# Side-chain changes in a minibinder against a Phytophthora assembly factor

The target is NADH dehydrogenase [ubiquinone] 1 alpha subcomplex assembly factor 3 from Phytophthora, or possibly one domain of it. The site spans strands, helical segments and loops, and offers a mixture of nonpolar side chains, charged groups and accessible backbone.

Target sequence: MLNGTAKVSITEYDEGGFVINNVNMRGGVALFSEIAMLWKPKRMEDITSEHLAVFTVANPPIEILILGCGERISHTLDPKLKEMLKVNGIVVEYLDTVNACATFNILNAEDRRVAAALLPYDPNAAPDVLEPSS

Starting minibinder, 79 residues: MLTPKERRKKIKELLKVAKEYDKARKEGASEEELKKYKEEIIQLLVELGIMQKDKKEEMMKIIGLYVSFFINEQAQINN

Predicted starting complex, target first:
């Protein structure tokens, strides 16, 4: 899924994952203009500063993070996490995962400085990402 | 400044190093050995223009969470 000529686009999804540029990815995903990565959090409360740090190191710098909150938006990020993103010039847009997919596709195709952090629609349908071994 | 051909070659190199990292980690390689792989992966990400070059220390802290993505997910699942 990594080439310098293809924009990331989410073509399909289901309860536990996404199809991105014809690659079937099970679980949450972190999306950039031309890169898609597995993303370990399955629920909003699982998100830590380490999970968000990947968006602060991206090139070109990200200005908008689309956060797909799963089936529905029940709460937002811890204020410290929002501040961490804010000091790096990143504003968070909260959407349910289905609307987040559409919004990311539109903004990314328009060459906006956008990334997405998408929780699976149903965390119980997604496999655990591998054991954190650091 | 990479041409499309050079970029694809460097992506293939990144995937190879990520696979070597993952194998070494599973075989119990030392933290020092794993650090060498992580540094190489980070350098390739910078050369590909995917990561800001002045953020290497920040990326070092988190790269282990994402290394499996750089290995083709279907190749890992189907093995």
């Amino acid at each position: 899924m990594l080439n310098g000529t293809a924009k990331v686009s989410i073509t399909e999804y289901d309860e536990g994952g996404f199809v991105i540029n014809n690659v079937n990815m099970r679980g949450g995903v972190a999306l950039f203009s031309e890169i898609a990565m597995l993303w370990k959090p399955k629920r909003m409360e699982d998100i830590t500063s380490e999970h968000l740090a990947v968006f602060t190191v991206a090139n070109p710098p990200i200005e908008i993070l689309i956060l797909g909150c799963g089936e529905r938006i029940s709460h937002t990020l811890d204020p410290k996490l929002k501040e961490m993103l804010k000091v790096n010039g990143i504003v968070v847009e909260y959407l349910d995962t289905v609307n987040a997919c559409a919004t990311f596709n539109i903004l990314n195709a328009e060459d906006r400085r956008v990334a997405a952090a998408l929780l699976p629609y149903d965390p119980n349908a997604a496999p655990d990402v591998l054991e954190p071994s650091s | 400044m990479l041409t499309p051909k050079e970029r694809r070659k460097k992506i293939k190199e990144l995937l190879k190093v990520a696979k070597e990292y993952d194998k070494a980690r599973k075989e119990g390689a030392s933290e020092e050995e794993l650090k060498k792989y992580k540094e190489e992966i980070i350098q390739l990400l910078v050369e590909l223009g995917i990561m800001q070059k002045d953020k290497k220390e920040e990326m070092m802290k988190i790269i282990g969470l994402y290394v499996s993505f750089f290995i083709n997910e279907q190749a890992q699942i189907n093995n």

Every structure and binding outcome described here comes from computation, and none from experiment. Each candidate is made from the working design, the best one so far, and is compared with it. Residues belong to the binder unless marked as the target's.

(1) When R7→L/I62→T is introduced, the predicted complex is much weaker. In the starting design, R7 in the first helix forms a salt bridge with target E34, and I62 in the third helix rests against target E50, A53 and V54. The candidate cannot be placed reliably on the target. Either losing the charge or putting a hydroxyl into a largely nonpolar contact could be responsible.

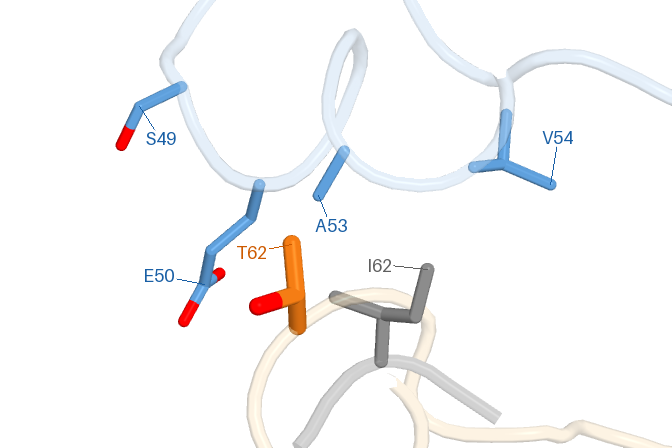
I62→T laid onto the earlier pose, with the old side chain in gray, the new one in orange, and target S49, E50, A53 and V54 in blue. The close-ups each come from a single predicted structure, whose polar contacts are dashed; the text counts only contacts that most of the models share.

(2) Introducing Q52→W greatly decreases predicted affinity. From its loop, Q52 hydrogen-bonds to the backbone of target T56 and A58, pairs its own backbone with that of target V57, and lies against target N59. Tryptophan yields no dependable binding geometry, probably because its bulky ring cannot reproduce the bonds of the glutamine amide.

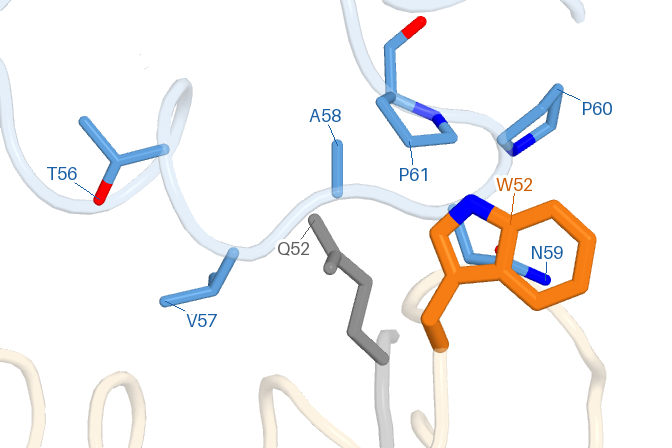
Q52→W laid onto the earlier pose, beside target residues T56 through P61.

(3) The F69→M candidate is predicted to be strongly beneficial. F69, in the third helix, contacts target M37, whereas methionine reaches target L38 and V54 as well. The binder shifts, bringing L65 against target H51, while N72 meets target V129 and bonds to the backbone of target L130. A flexible nonpolar chain seems to fit this surface better than a rigid ring. This candidate becomes the working design.

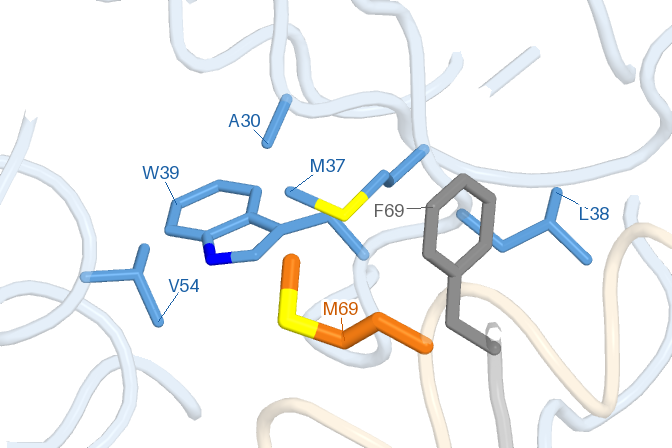
F69→M among target M37, L38 and V54, with the old binder laid onto the new pose.

(4) With G64→P/N72→S, the modelled complex is tighter. Position 64, in the third helix, only grazes target P132 as either residue. In the following loop, serine gives up the asparagine's packing and hydrogen bond and merely brushes target L38 and L130. S68 also leaves target P132, and Q76 leaves target R26. These losses do not explain the gain, and neither change can be credited alone. Both are carried forward.

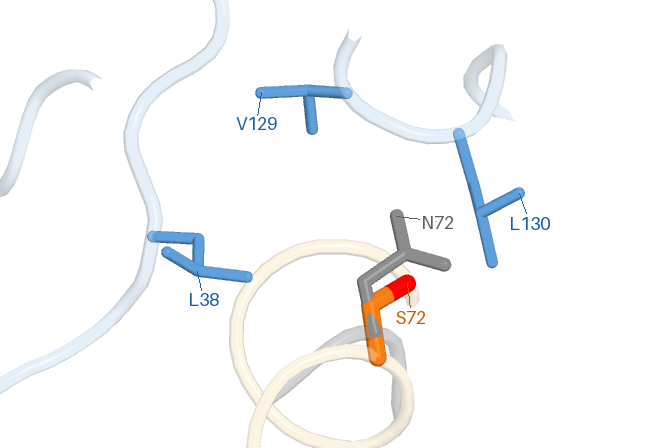
N72→S beside target L38, V129 and L130.

(5) Introducing M51→T lowers the expected affinity. This loop methionine makes only glancing contact with target V57, A58 and N59, and threonine still skims target V57 and N59. Elsewhere, Q76 regains target R26, but M69 loses a backbone hydrogen bond with target L38, so the cost may be indirect.

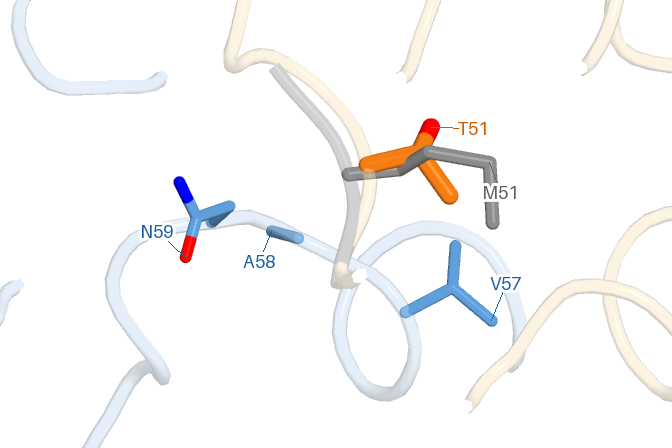
M51→T near target V57, A58 and N59.

(6) For Q52→S/K55→V, the computed verdict is strongly detrimental. In the working design, Q52 bonds to the backbone of target residues 56 to 58, while its loop neighbour K55 lies against target V57 and hydrogen-bonds to target N88. The candidate docks differently, with S52 bonded to target A36 and V55 against target I35. The shorter side chains presumably cannot hold the loop in its former place.

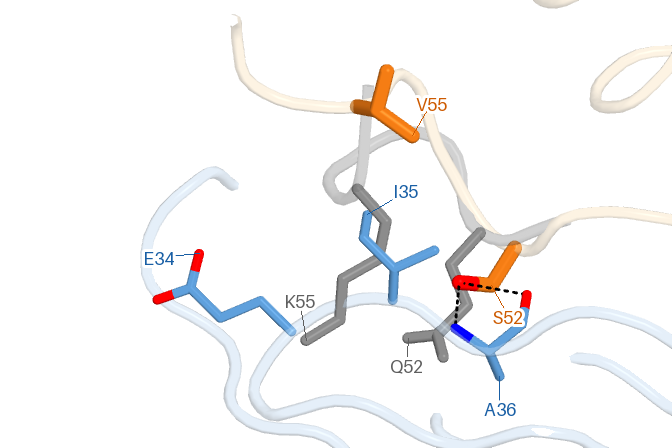
Q52→S/K55→V near target E34, I35 and A36, with the old binder laid onto the new pose.

(7) When K55→E is introduced, the predicted complex is far weaker, and no trustworthy placement emerges. Lysine supplies a hydrocarbon stem for target V57 and a hydrogen-bond donor for target N88. Glutamate is shorter, oppositely charged and unable to donate that bond, any of which may matter.

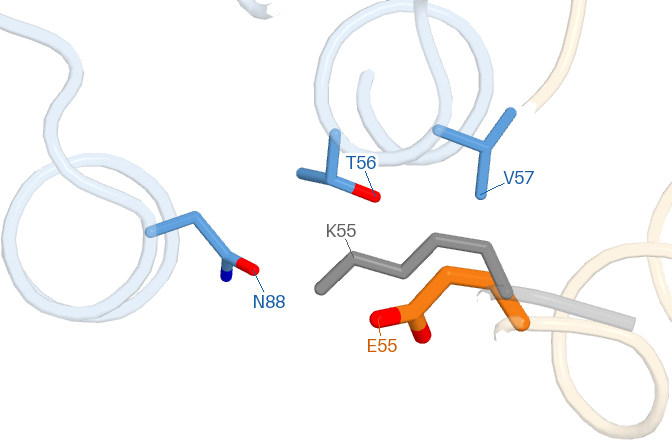
K55→E beside target T56, V57 and N88.

(8) Introducing I50→T sharply reduces computed affinity. Both residues touch target I35 from the loop and make a backbone hydrogen bond with target N59, but threonine is likely a poorer partner for the nonpolar isoleucine. The effects also spread: despite a few new contacts, I11 loses target L2, Y66 loses target V54, and M69 loses its bond to target L38.

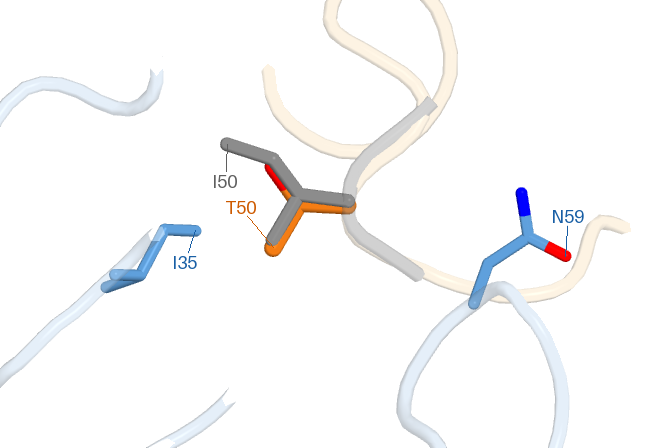
I50→T with target I35 and N59.

(9) The L15→W/K26→H candidate is predicted to be detrimental. Both positions lie in the first helix. L15 rests against target L2, which the larger tryptophan hardly contacts. K26 grazes target S133, while histidine has no lasting partner. Poorer packing at position 15 is a plausible cause, but the two effects cannot be separated.

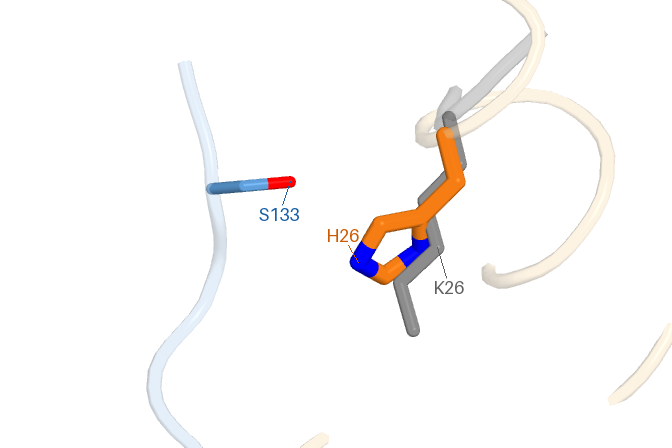
K26→H near target S133.

(10) With Y66→E/S72→A, the modelled complex is much weaker. Y66, in the third helix, covers target M37 and V54. The candidate adopts another orientation, in which E66 just reaches target K40 and A72 meets target A6, V8 and E34, bonding to the backbone of the last. A charge would be expected to suit the tyrosine's nonpolar patch poorly, though the alanine may contribute too.

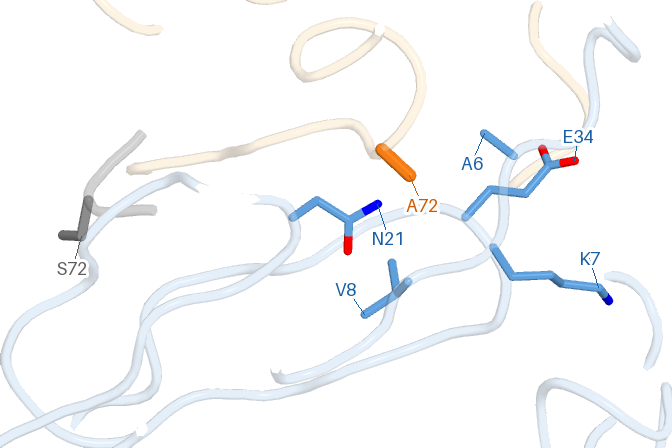
S72→A near target A6, V8 and E34, with the old binder laid onto the new pose.

(11) Introducing L14→V decreases predicted affinity. Leucine in the first helix lightly touches target L2, and valine keeps no stable contact. R7 gains target G4 and D22 gains target P132, while the bond between M69 and target L38 disappears. Valine's lower preference for helices may unsettle the binder.

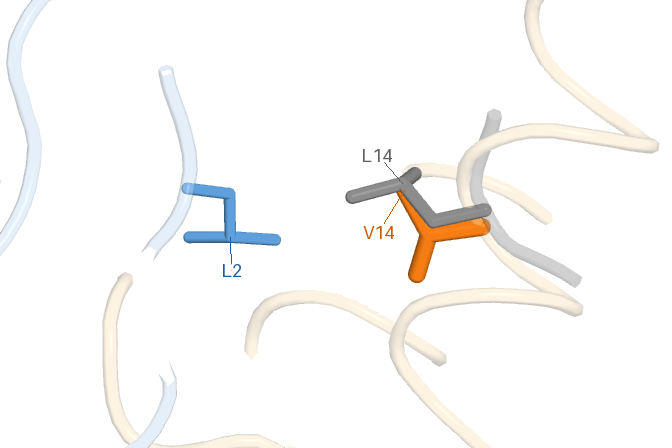
L14→V near target L2.

(12) For R7→Y/I77→V, the computed verdict is detrimental. Tyrosine trades the salt bridge with target E34 for contact with target G4. In the C-terminal tail, I77 lies against target V23, but the shorter valine finds no steady partner. The binder shifts and M51 meets target V57, apparently without making up for the losses.

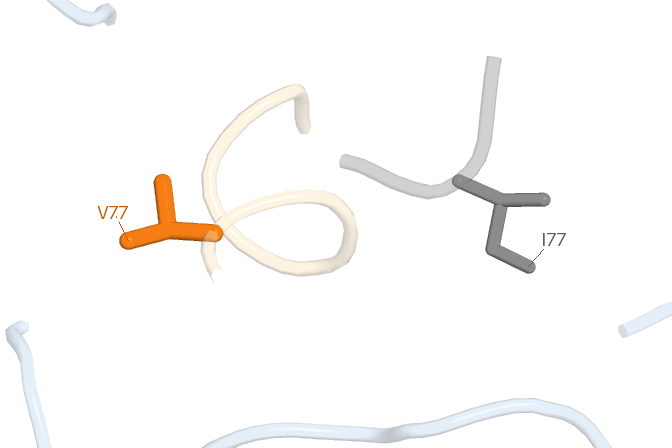
I77→V with the old binder laid onto the new pose and no target residue close enough to draw.

(13) When E73→N is introduced, the predicted complex is far weaker. In the tail, E73 bonds to the backbone of target M1 and touches target M1 and M25. Asparagine keeps the contacts with target M1, exchanges target M25 for M37, and adds a bond to target A36. M69 again loses its bond to target L38, but the contacts do not readily explain so large a penalty.

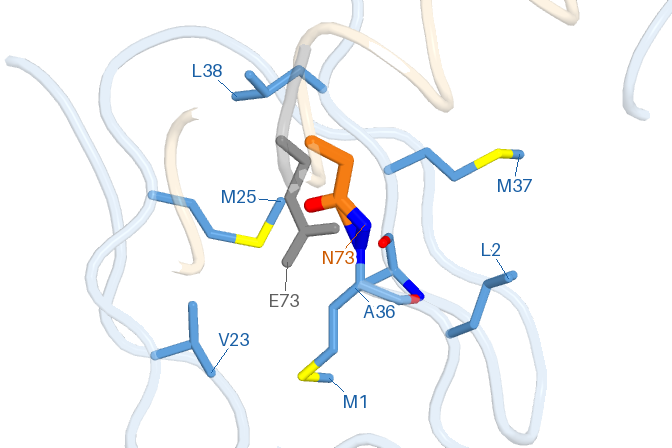
E73→N among target M1, M25, A36 and M37.

(14) Introducing F70→L increases the expected affinity. F70, in the third helix, presses against target L2 and M37, whereas leucine only brushes target M37. I11 loses target L2, and N78 gains target A6. The smaller side chain may let the tail settle more favorably. The bond between M69 and target L38 is lost here too, so its loss alone is a poor explanation for earlier setbacks. L70 joins the working design.

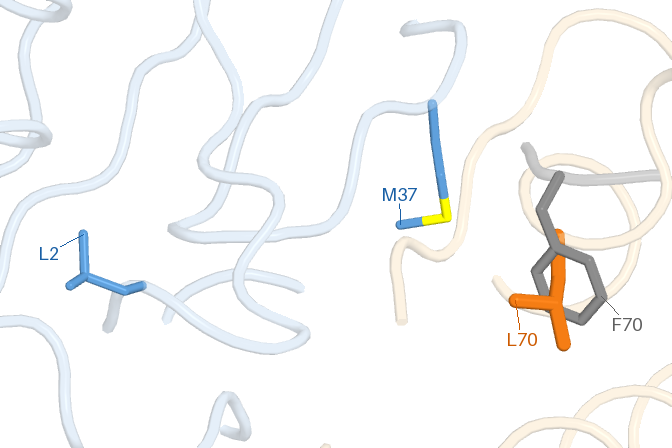
F70→L beside target L2 and M37.

(15) The Q76→I/N78→V candidate is predicted to be essentially neutral. These tail amides hydrogen-bond to the backbone of target I20 and A6, respectively. Their replacements lose those bonds but retain the packing and the main-chain pairing with target A36 and E34. I76 also touches target I20, and R7 regains its salt bridge with target E34. The main chain may matter more here than the amides. The working design is unchanged.

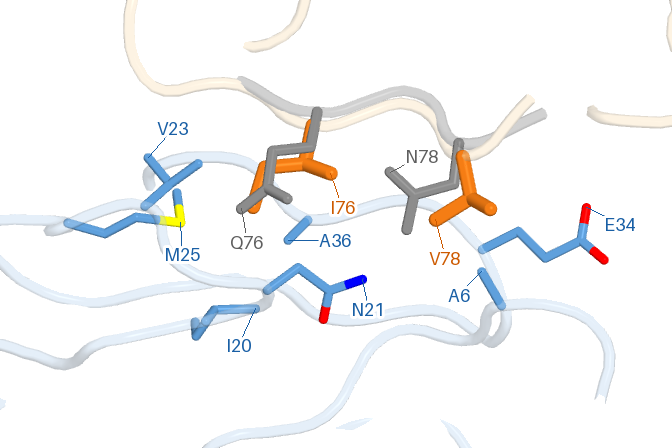
Q76→I/N78→V along target A6, I20, V23, E34 and A36.

(16) With Q76→I alone, the modelled complex is about as tight as before. Isoleucine replaces the hydrogen bond to target I20 with nonpolar contact and stays against target V23 and A36, with its backbone bond intact. The R7 salt bridge returns here as well. The exchange appears even and is not retained.

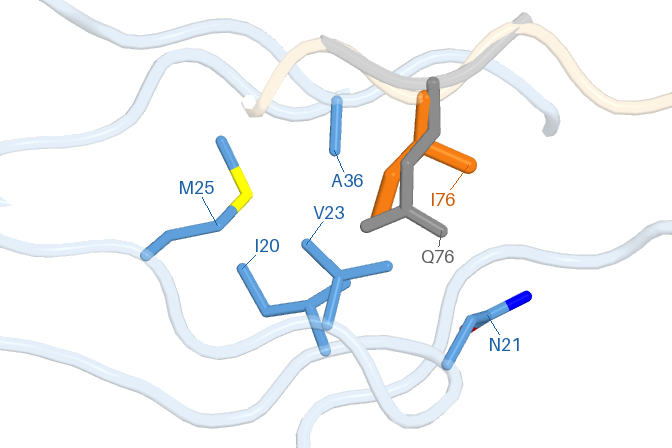
Q76→I beside target I20, V23 and A36.

(17) Introducing N78→K leaves predicted affinity about the same. Lysine gives up the bond to target A6, still touches target A6 and E34, and also reaches target N21. The R7 salt bridge reappears. Backbone pairing with target E34 survives, as it does with valine, which may explain the tolerance. The working design keeps N78.

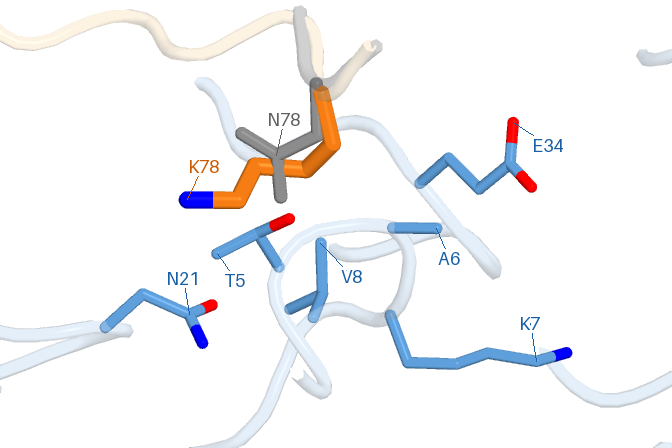
N78→K near target A6, N21 and E34.

(18) For K26→N/S72→M, the computed verdict is strongly detrimental. In the working design, K26 now forms a salt bridge with target E131, and asparagine offers no lasting contact in its place. Methionine at 72 rests against target L38 and V129, where serine made little contact. The binder shifts toward target M1 and L2, and Q74 loses target M25, R26 and L38. The missing charge, the added bulk or both may displace the tail.

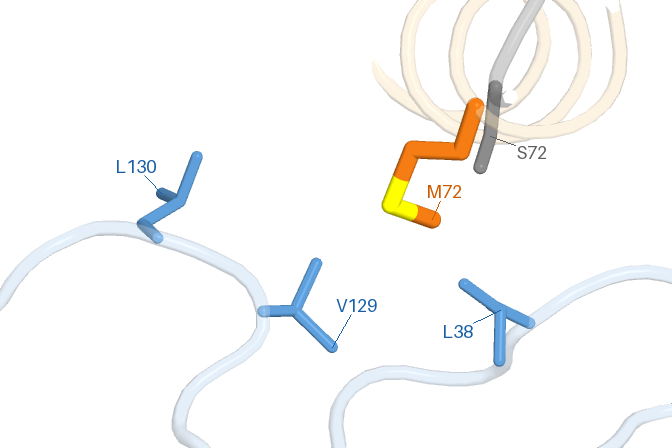
S72→M beside target L38, V129 and L130.

The best design overall is candidate 14, which carries G64→P/F69→M/F70→L/N72→S. It is predicted to bind far better than the starting design, and its interface is modelled with confidence.

Final sequence: MLTPKERRKKIKELLKVAKEYDKARKEGASEEELKKYKEEIIQLLVELGIMQKDKKEEMMKIIPLYVSMLISEQAQINN

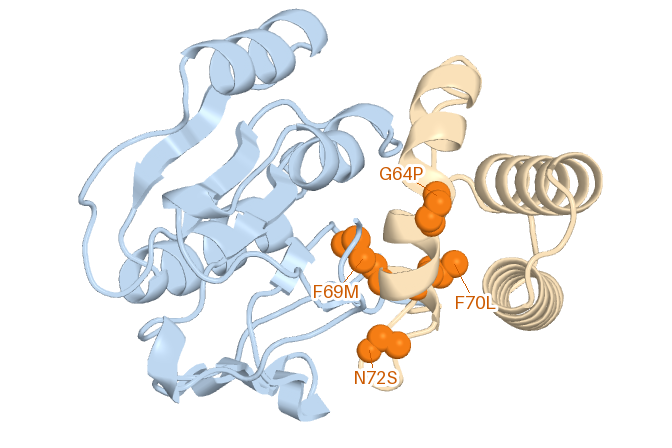
The final complex, with the target in pale blue, the binder in pale orange, and the side chains that differ from the start as orange spheres.

The predictions favor a binder that holds this target in three places. In the central loop, they favor nonpolar I50 against target I35, the Q52 amide on the backbone of target T56 and A58, and the long K55 side chain reaching target V57 and N88. In the third helix, I62, Y66 and M69 cover the patch around target M37 and V54, with methionine preferred to phenylalanine at 69 and leucine preferred to it at 70. In the tail, Q74, Q76 and N78 bond to the target's backbone. Position 76 also accepts isoleucine, and 78 accepts lysine or, alongside I76, valine.

The clearest changes to avoid, by these predictions, are threonine at 50, a bulky ring at 52, a negative charge at 55 and asparagine at 73, with smaller costs for valine at 14 and threonine at 51. Evidence from paired changes is less certain, but it favors keeping R7 and K26 positive, 62 and 66 largely nonpolar, and proline at 64 together with a small serine at 72.